# Editing a nanobody against an Actinomycetes YbjN domain-containing protein

The target is a YbjN domain-containing protein from Actinomycetes: MGEEISHREAVAEVLRAALDDSGIAWDQPSSDPWTFVAQLPGTRKLSTTCSLRVGEQTLSLNAFVVRRPDENFEEFYRWMLERNTRIYGLSYALDRLGDVYLVGRLPLSAVTPDEIDRLLGTVLENADEPFNQLLELGFASAIRREWEWRVKRGESTRNLEAFGRITGADE

The starting nanobody, numbered sequentially rather than by an antibody scheme: EVQLVESGGGLVQAGGSLRLSCVASGIDASLNHMAWYRQPPGNERDWVATIQGDLVTYADSVKGRFTVSRDNAKNTLYLQMNSLEPEDTATYYCWDENRLIWGQGTLVTVSS

A model of the two together, with the target as the first chain:
Amino acid sequence: MGEEISHREAVAEVLRAALDDSGIAWDQPSSDPWTFVAQLPGTRKLSTTCSLRVGEQTLSLNAFVVRRPDENFEEFYRWMLERNTRIYGLSYALDRLGDVYLVGRLPLSAVTPDEIDRLLGTVLENADEPFNQLLELGFASAIRREWEWRVKRGESTRNLEAFGRITGADE
Amino acid sequence: EVQLVESGGGLVQAGGSLRLSCVASGIDASLNHMAWYRQPPGNERDWVATIQGDLVTYADSVKGRFTVSRDNAKNTLYLQMNSLEPEDTATYYCWDENRLIWGQGTLVTVSS
């Protein structure tokens, strides 16, 4: 009992243990050891990269969802704003480049293993589960071009099967 | 046409080094959300490292031995692999999370 650890250090240990228990791949970048970057496996996306930073007063979460949409900006952003009213602890947001993230902060005193698990589940529910819908909203032209290109070359279109309404494959 | 092309793989003795390159065609200079994966023979693809903005993170099995860097002017992501072990034998892929594309892969074989 010779040394006390800071509240910040104690929260970092809670986060580390929760990530280890989950079996999720993660690391702390050498450039910022207070940041934990996790690779959340998904069913629509290969993975969602989720960074959690233990600040002096808050835990900050930032999870990449999808790049800046190509089109249909009004409906794309409206969908996100409406969904934000129902998301636990996180919100869709844009960075300076227009890329889409889920972001949130909670006070260090609120960080528990159950809360971390709940937030990571919320990331998957909102980055992975709706991923195909987001692609249809903001990237329909790119999906159509990719399908046409693969058909022209005789290549597999299996990764585009979910988008038959856009590609015309359902006809 | 958007593609990622990996190169730099080959046969190397244990303890040796290789540098892999992933050249992106048709991509703007920013390589903000990139990763390296590897697929050992007969196994699933495993995460190796991620670069997100300025943050680089590594799988435990490669940390301290592998280094990711990028050159945005050349649209190239690099993986410097040092102190290679036979367990590093795999096909290495780069992954562009923004565009959801894989490269074709480059084979690395580490002999004992």
């Amino acid at each position: 009992m010779g040394e006390e650890i800071s509240h910040r250090e104690a929260v970092a240990e809670v986060l580390r243990a929760a990530l280890d228990d989950s079996g999720i791949a993660w690391d702390q970048p050498s450039s910022d050891p207070w940041t934990f970057v996790a690779q959340l496996p998904g069913t629509r996306k290969l993975s969602t990269t989720c960074s959690l930073r233990v600040g002096e007063q808050t835990l900050s979460l930032n999870a990449f969802v999808v790049r800046r949409p190509d089109e249909n900006f009004e409906e794309f952003y409206r969908w996100m704003l409406e969904r934000n009213t129902r998301i636990y602890g996180l919100s869709y947001a844009l960075d300076r480049l227009g890329d889409v993230y889920l972001v949130g902060r909670l006070p260090l005193s609120a960080v528990t293993p159950d809360e971390i698990d709940r937030l990571l589940g919320t990331v998957l529910e909102n980055a992975d589960e709706p991923f195909n819908q987001l692609l249809e909203l903001g990237f329909a032209s790119a999906i159509r071009r990719e399908w046409e290109w693969r058909v022209k070359r005789g290549e597999s279109t299996r990764n585009l099967e979910a988008f038959g309404r856009i590609t015309g494959a359902d006809e | 046409e958007v593609q990622l092309v990996e190169s730099g793989g080959g046969l190397v003795q244990a303890g040796g080094s290789l540098r892999l390159s992933c050249v992106a065609s048709g991509i703007d200079a920013s390589l903000n959300h990139m990763a390296w994966y590897r697929q050992p023979p007969g196994n699933e693809r495993d995460w190796v490292a991620t670069i997100q903005g300025d943050l680089v993170t590594y799988a435990d099995s490669v940390k301290g031995r592998f280094t990711v860097s990028r050159d945005n002017a050349k649209n190239t992501l690099y993986l410097q692999m040092n102190s290679l072990e036979p367990e590093d034998t795999a096909t290495y892929y780069c992954w562009d999370e923004n565009r959801l594309i894989w490269g074709q892969g480059t084979l690395v074989t580490v002999s004992s």

All structures and binding changes here are computed by a model, not measured.

## Design 1: His33 to Met, Glu97 to Met, Asn98 to Asp

These edits are predicted to weaken binding greatly relative to the starting nanobody, our initial reference. There, His33 in CDR1 hydrogen-bonds to target Tyr101. In CDR3, Glu97 forms a salt bridge with target Lys45 and a hydrogen bond to Thr49, while Asn98 rests against target Arg67. Methionine is a poor substitute for those polar side chains, which may contribute, but the variant cannot be placed reliably on the target.

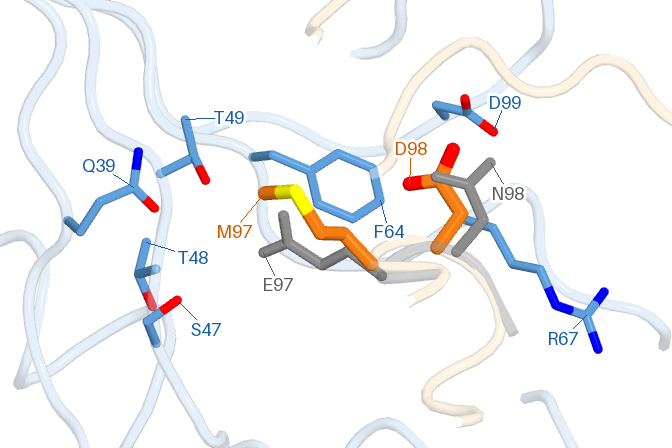
Asn98 to Asp and Glu97 to Met overlaid on the reference pose near target Thr49, Phe64 and Arg67, with old side chains gray, new ones orange and target residues blue. In every panel, a dashed line is a polar contact in that particular model; the text follows the consensus of the predictions, so the two can differ.

## Design 2: Asp54 to Asn, Leu55 to Ile, Tyr58 to Ala

This CDR2 combination gives a large predicted loss. In the reference, Asp54 grazes target Ser31, Leu55 lies against target Pro29, and the Tyr58 backbone hydrogen-bonds to target Asp27. The edits remove a charge, move a branch point and delete a ring, and without a dependable pose their effects cannot be separated.

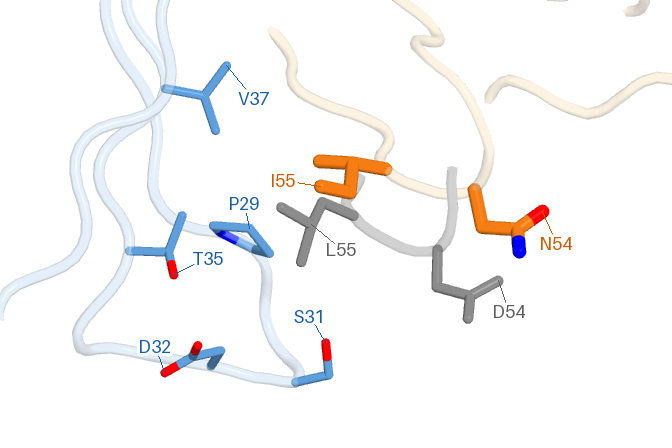
Leu55 to Ile and Asp54 to Asn beside target Pro29 and Ser31.

## Design 3: Tyr58 to Gln, Asn98 to Asp, Leu100 to Ile

Together these are computed to be strongly unfavorable. Leu100 in CDR3 makes hydrophobic contact with target Phe131 and Leu135. Isoleucine keeps that chemistry in a different shape, but the residues facing target Asp27 and Arg67 change too, and the new contacts are uncertain.

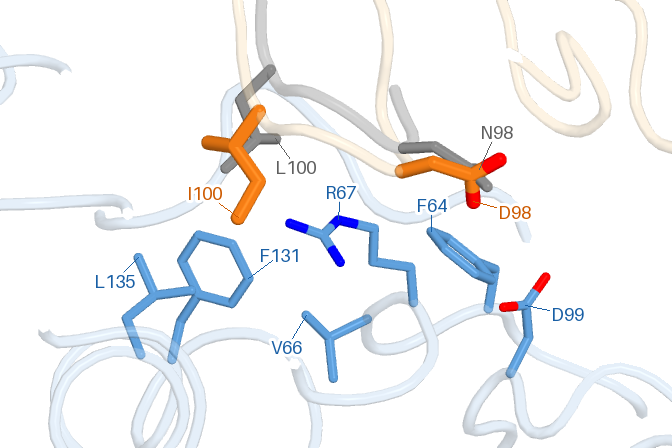
Asn98 to Asp and Leu100 to Ile with target Arg67, Phe131 and Leu135.

## Design 4: Thr50 to Ser, Thr57 to Ile, Tyr58 to Leu

Predicted binding drops sharply with these CDR2 edits. Thr50 hydrogen-bonds to target Gln39, and Thr57 sits against target Asp27, Pro29 and Val37. Serine retains a hydroxyl, whereas isoleucine adds bulk that might crowd the target strands. No trustworthy pose is available to check this.

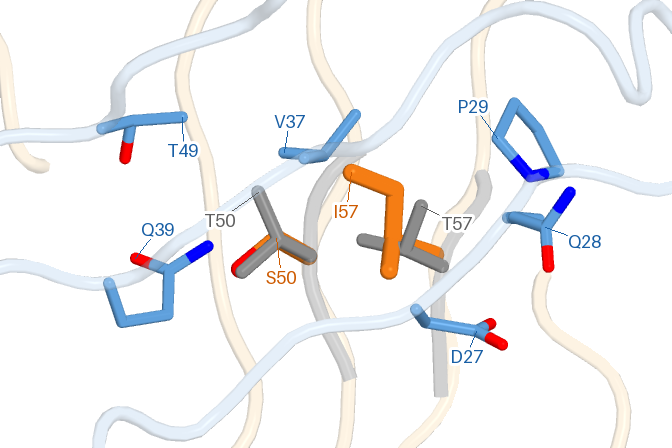
Thr57 to Ile and Thr50 to Ser overlaid on the reference pose near target Asp27, Val37 and Gln39.

## Design 5: Asn32 to Val, Val56 to Lys, Tyr58 to Trp

The result is a large predicted loss. Asn32 in CDR1 only brushes target Leu97, as Val56 in CDR2 does target Asp27 and Pro29, and position 58 stays aromatic. These light contacts do not explain the outcome, and the variant's placement is unresolved.

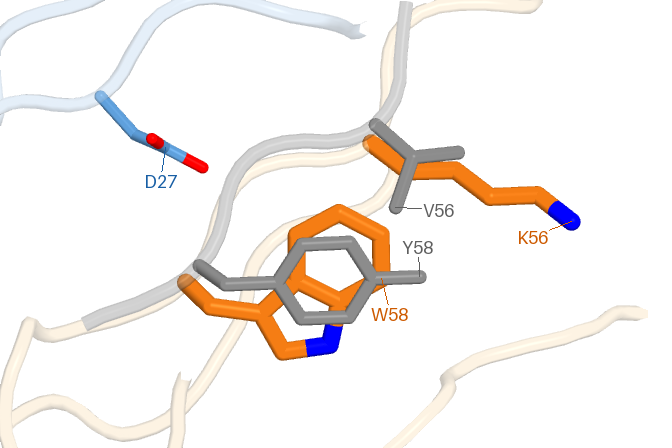
Tyr58 to Trp and Val56 to Lys near target Asp27.

## Design 6: Tyr58 to Asp

On its own, Tyr58 to Asp is predicted to weaken binding severely, leaving no convincing pose. The hydrogen bond to target Asp27 uses the binder's backbone, which aspartate also has, so that contact alone cannot explain it. Perhaps the tyrosine side chain holds the local backbone in position, which would also fit the earlier losses involving this residue.

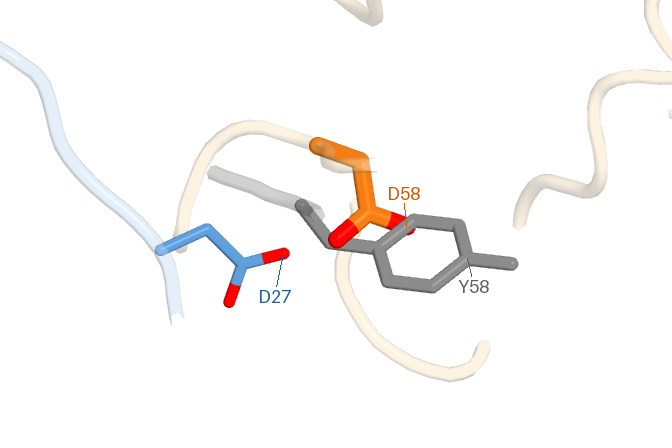
Tyr58 to Asp beside target Asp27.

## Design 7: Gln52 to Ile, Asp54 to Gln, Leu55 to Ile

This CDR2 set is computed to be highly unfavorable. Gln52 lightly touches target Thr49, Asn62 and Tyr101, while Asp54 and Leu55 face the target loop carrying Pro29 and Ser31. Isoleucines branch close to the backbone and could distort CDR2, but the modelled complex is too uncertain to tell.

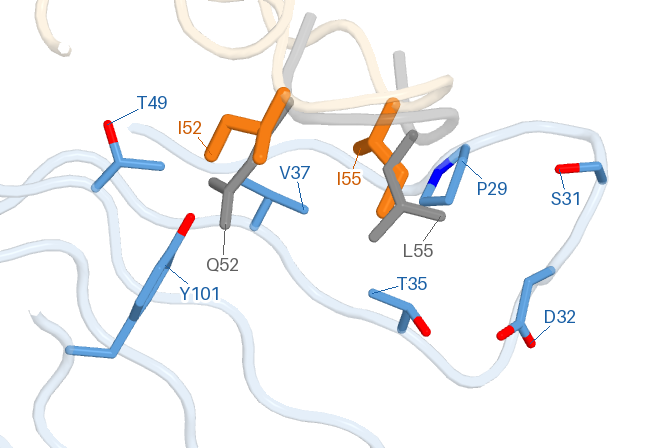
Leu55 to Ile and Gln52 to Ile with target Pro29, Thr49 and Tyr101.

## Design 8: Ser30 to Asp, Gln52 to Leu, Leu100 to Glu

These edits are predicted to strengthen binding, and the design becomes the reference. Position 30 in CDR1 has no persistent contact before or after. Leu52 skims target Val37, Thr49 and Ser51, while Glu100 keeps the packing with target Phe131 but gives up Leu135.

Elsewhere in CDR3, Trp95 gains contact with target Ser47, and Glu97 loses its salt bridge to target Lys45 while gaining a hydrogen bond to the Thr49 backbone. Asn98 stops packing against target Arg67. The loop may be seating better along the target strand, though no single edit can take the credit.

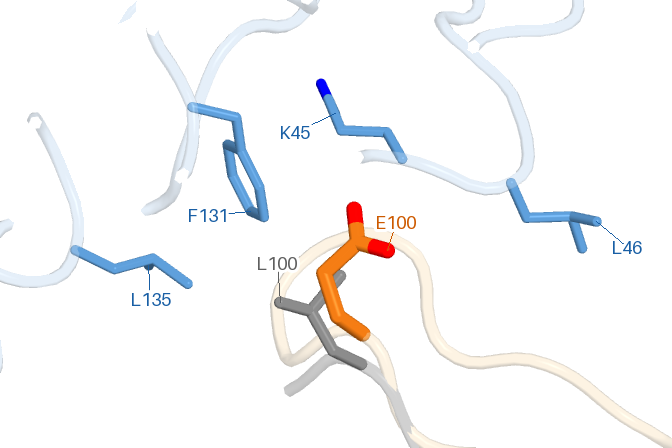
Leu100 to Glu with target Lys45, Leu46, Phe131 and Leu135.

## Design 9: His33 to Asn, Val56 to Pro, Thr57 to Ala

This combination brings a predicted gain, and all three edits join the reference. Asn33 lacks histidine's hydrogen bond to target Tyr101 and only grazes Thr49 and Phe64. Pro56 touches the target lightly, and Ala57 stays against target Asp27 and Val37 while releasing Pro29.

Meanwhile, binder Leu55 reaches target Thr35, and framework Lys63 hydrogen-bonds to the backbone of target Gln28. A smaller residue beside a rigid proline may let CDR2 settle closer, although the edits are not tested separately.

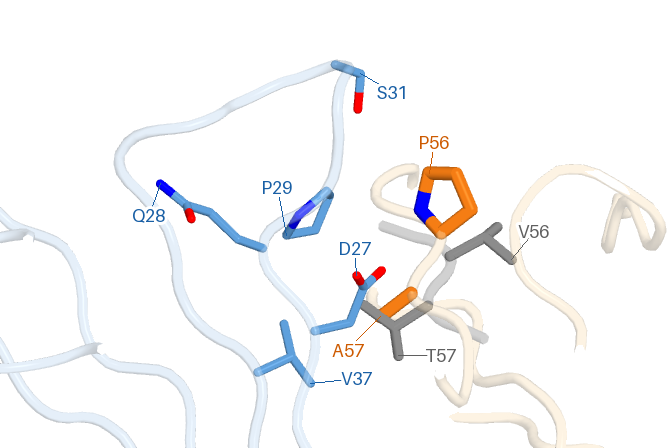
Thr57 to Ala and Val56 to Pro near target Asp27, Pro29 and Val37.

## Design 10: Leu55 to Val, Tyr58 to Arg, Asn98 to His

Binding is predicted to weaken greatly. In the current reference, Leu55 contacts target Pro29 and Thr35, and Asn98 lies against target Phe64 while hydrogen-bonding to Asp99. Valine has less reach and histidine a different bonding geometry, but the pose is unreliable, and replacing Tyr58 might be enough by itself.

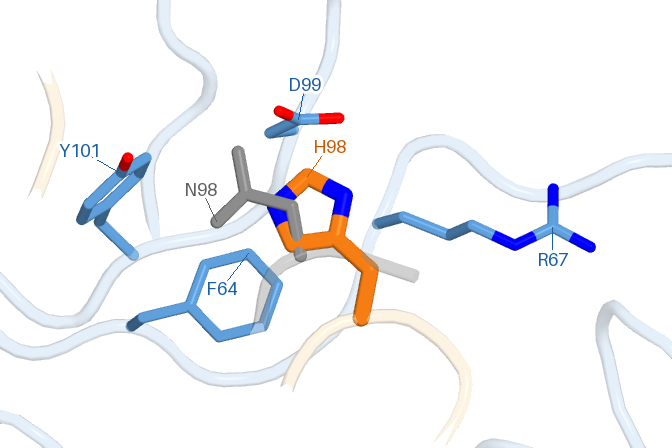
Asn98 to His with target Phe64 and Asp99.

## Design 11: Ala57 to Gly

Ala57 to Gly alone produces a large predicted loss, with no well-defined complex. It removes the methyl group that sits against target Asp27 and Val37 and makes the backbone more flexible. Either effect could matter, suggesting that this position needs a side chain even though a small one serves.

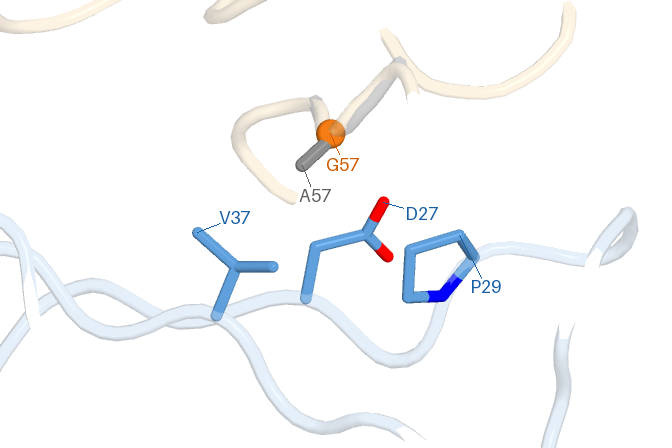
Ala57 to Gly overlaid on the reference pose near target Asp27 and Val37.

## Design 12: Ala57 to His, Tyr58 to His, Trp95 to Arg

These replacements are computed to be very unfavorable. Histidine may be too large for alanine's place beside target Val37, and arginine puts a charge where the Trp95 ring meets target Ser47. With Tyr58 also gone and the new contacts unknown, the cause stays open.

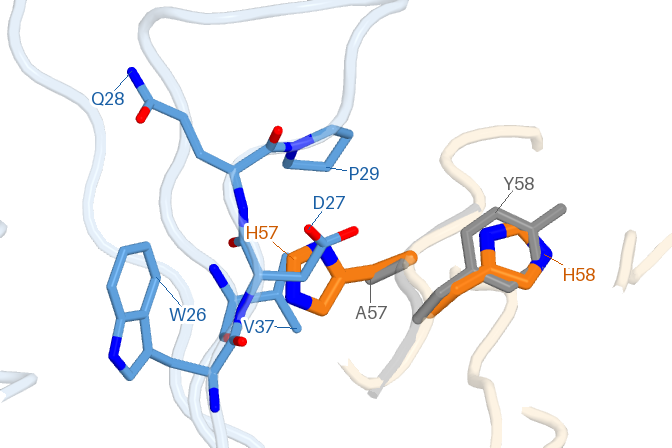
Ala57 to His and Tyr58 to His overlaid on the reference pose near target Trp26, Asp27 and Val37.

## Design 13: Leu52 to Pro, Tyr58 to Arg, Glu97 to Thr

A steep predicted loss follows these edits. Glu97 hydrogen-bonds to the side chain and backbone of target Thr49 and leans on Phe64, and threonine is probably too short to do the same. Proline at 52 and the removal of Tyr58 may also disturb CDR2, but no credible pose distinguishes these possibilities.

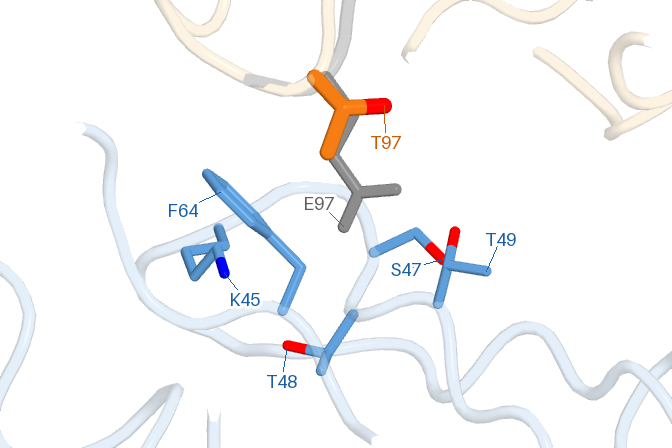
Glu97 to Thr overlaid on the reference pose near target Thr49 and Phe64.

## Design 14: Pro56 to Glu, Ala57 to Arg, Asn98 to Tyr

This set is predicted to weaken binding substantially. It removes proline's rigidity, puts a long side chain where alanine meets target Asp27 and Val37, and enlarges the residue facing target Asp99. Crowding is plausible, though the binder's position cannot be established.

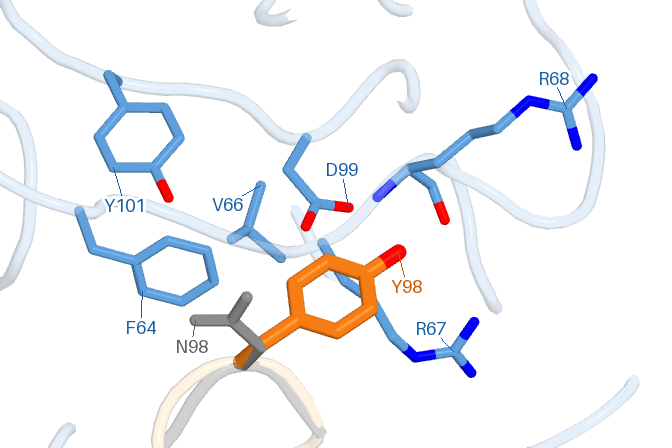
Asn98 to Tyr overlaid on the reference pose near target Phe64, Arg67 and Asp99.

## Design 15: Asp30 to Glu, Ala57 to Gly, Tyr58 to Met

The computed effect is strongly unfavorable, with no settled pose. Asp30 only brushes target Leu97, and glutamate keeps its charge. The edits facing target Asp27 are likelier causes, since Gly57 and another Tyr58 replacement each give a large predicted loss alone.

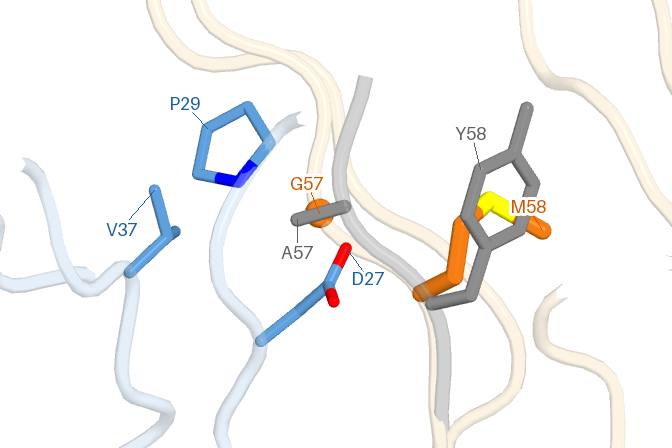
Ala57 to Gly and Tyr58 to Met with target Asp27, Pro29 and Val37.

## Design 16: Asn98 to Arg

Asn98 to Arg is predicted to strengthen binding and is carried into the reference. Contact with target Phe64 remains, while the hydrogen bond to target Asp99 becomes a salt bridge. Arginine seems suited to this mixed surface because its long side chain can lie against the ring while its positive tip pairs with the carboxylate.

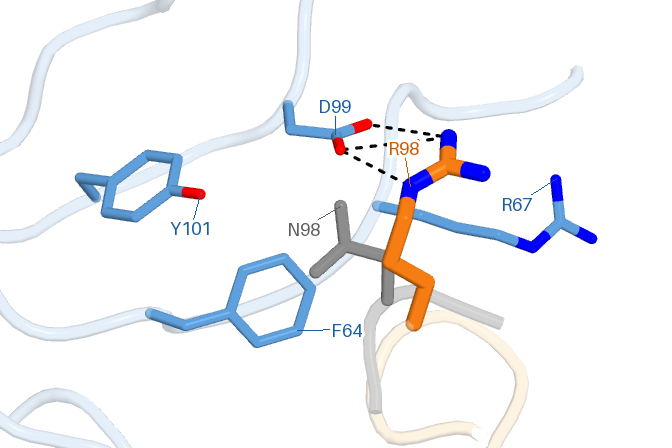
Asn98 to Arg with target Phe64 and Asp99.

## Design 17: Leu55 to Pro, Glu97 to Leu, Arg98 to Asn

Together these give a large predicted loss. Leucine's side chain cannot hydrogen-bond to target Thr49, asparagine cannot form the salt bridge to target Asp99, and proline may reshape CDR2 beside target Pro29 and Thr35. All could contribute, but the resulting interface is uncertain.

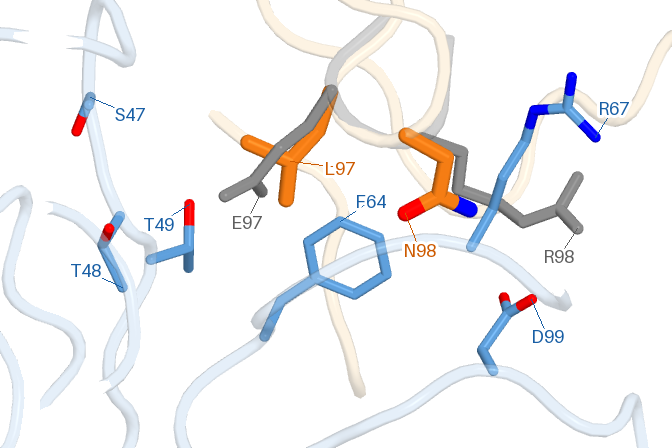
Arg98 to Asn and Glu97 to Leu overlaid on the reference pose near target Thr49, Phe64 and Asp99.

## Design 18: Arg98 to Tyr

Arg98 to Tyr is computed to be unfavorable, so arginine stays. Tyrosine contacts target Phe64, Arg67 and Asp99 and hydrogen-bonds to Asp99, while binder Glu97 gains packing against target Thr49. The salt bridge disappears, however, suggesting that charge pairing is worth more here than broader packing.

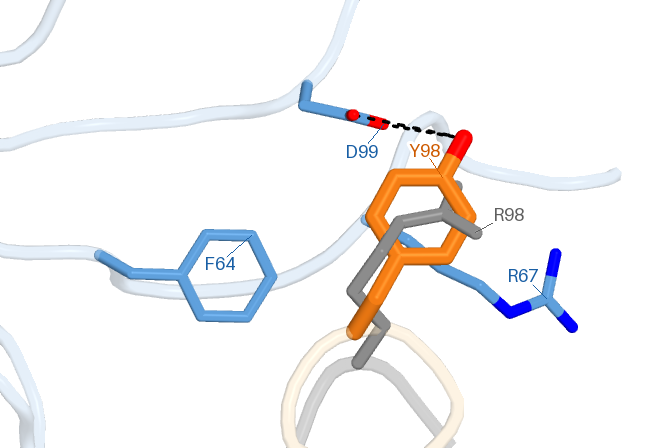
Arg98 to Tyr with target Phe64, Arg67 and Asp99.

## The final design and what the predictions favor

Design 16 is the best overall, with a large predicted gain over the start. It carries Ser30 to Asp, His33 to Asn, Gln52 to Leu, Val56 to Pro, Thr57 to Ala, Asn98 to Arg and Leu100 to Glu, and its interface is modelled with confidence.

Its sequence: EVQLVESGGGLVQAGGSLRLSCVASGIDADLNNMAWYRQPPGNERDWVATILGDLPAYADSVKGRFTVSRDNAKNTLYLQMNSLEPEDTATYYCWDERREIWGQGTLVTVSS

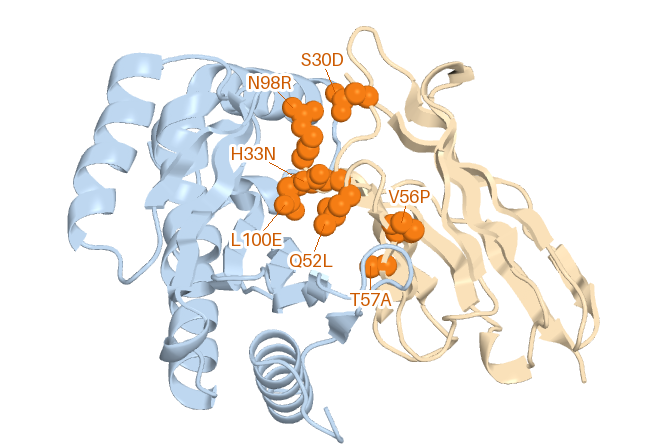
The final complex, with the target pale blue, the binder pale orange and side chains that differ from the start as orange spheres.

In CDR3, the predictions favor a long hydrogen-bond acceptor, Glu97, facing target Thr49, and a positive side chain, Arg98, facing target Asp99. Both also lie against target Phe64, while Glu100 meets the target helix at Phe131.

In CDR2, they favor small Ala57 against target Asp27 and Val37, flanked by Pro56 and Tyr58. Leu55 supplies hydrophobic contact with target Pro29 and Thr35, Leu52 meets target Thr49, and Thr50 hydrogen-bonds to target Gln39. Apart from Arg98, the retained edits enter in groups, so their individual benefits are less certain.

The unedited framework also carries part of the modelled interface. Aromatic Tyr37 and Trp102 join CDR3's Trp95 around target Leu46, Trp47 covers target Ala25, Trp26 and Gln39, and Lys63 pairs with target Asp27.

The predictions argue against glycine at 57, giving up the positive charge at 98, and replacing Tyr58, even though its contact runs through the backbone. On the weaker evidence of combined edits, they also disfavor bulky residues at 57 and replacements for Glu97.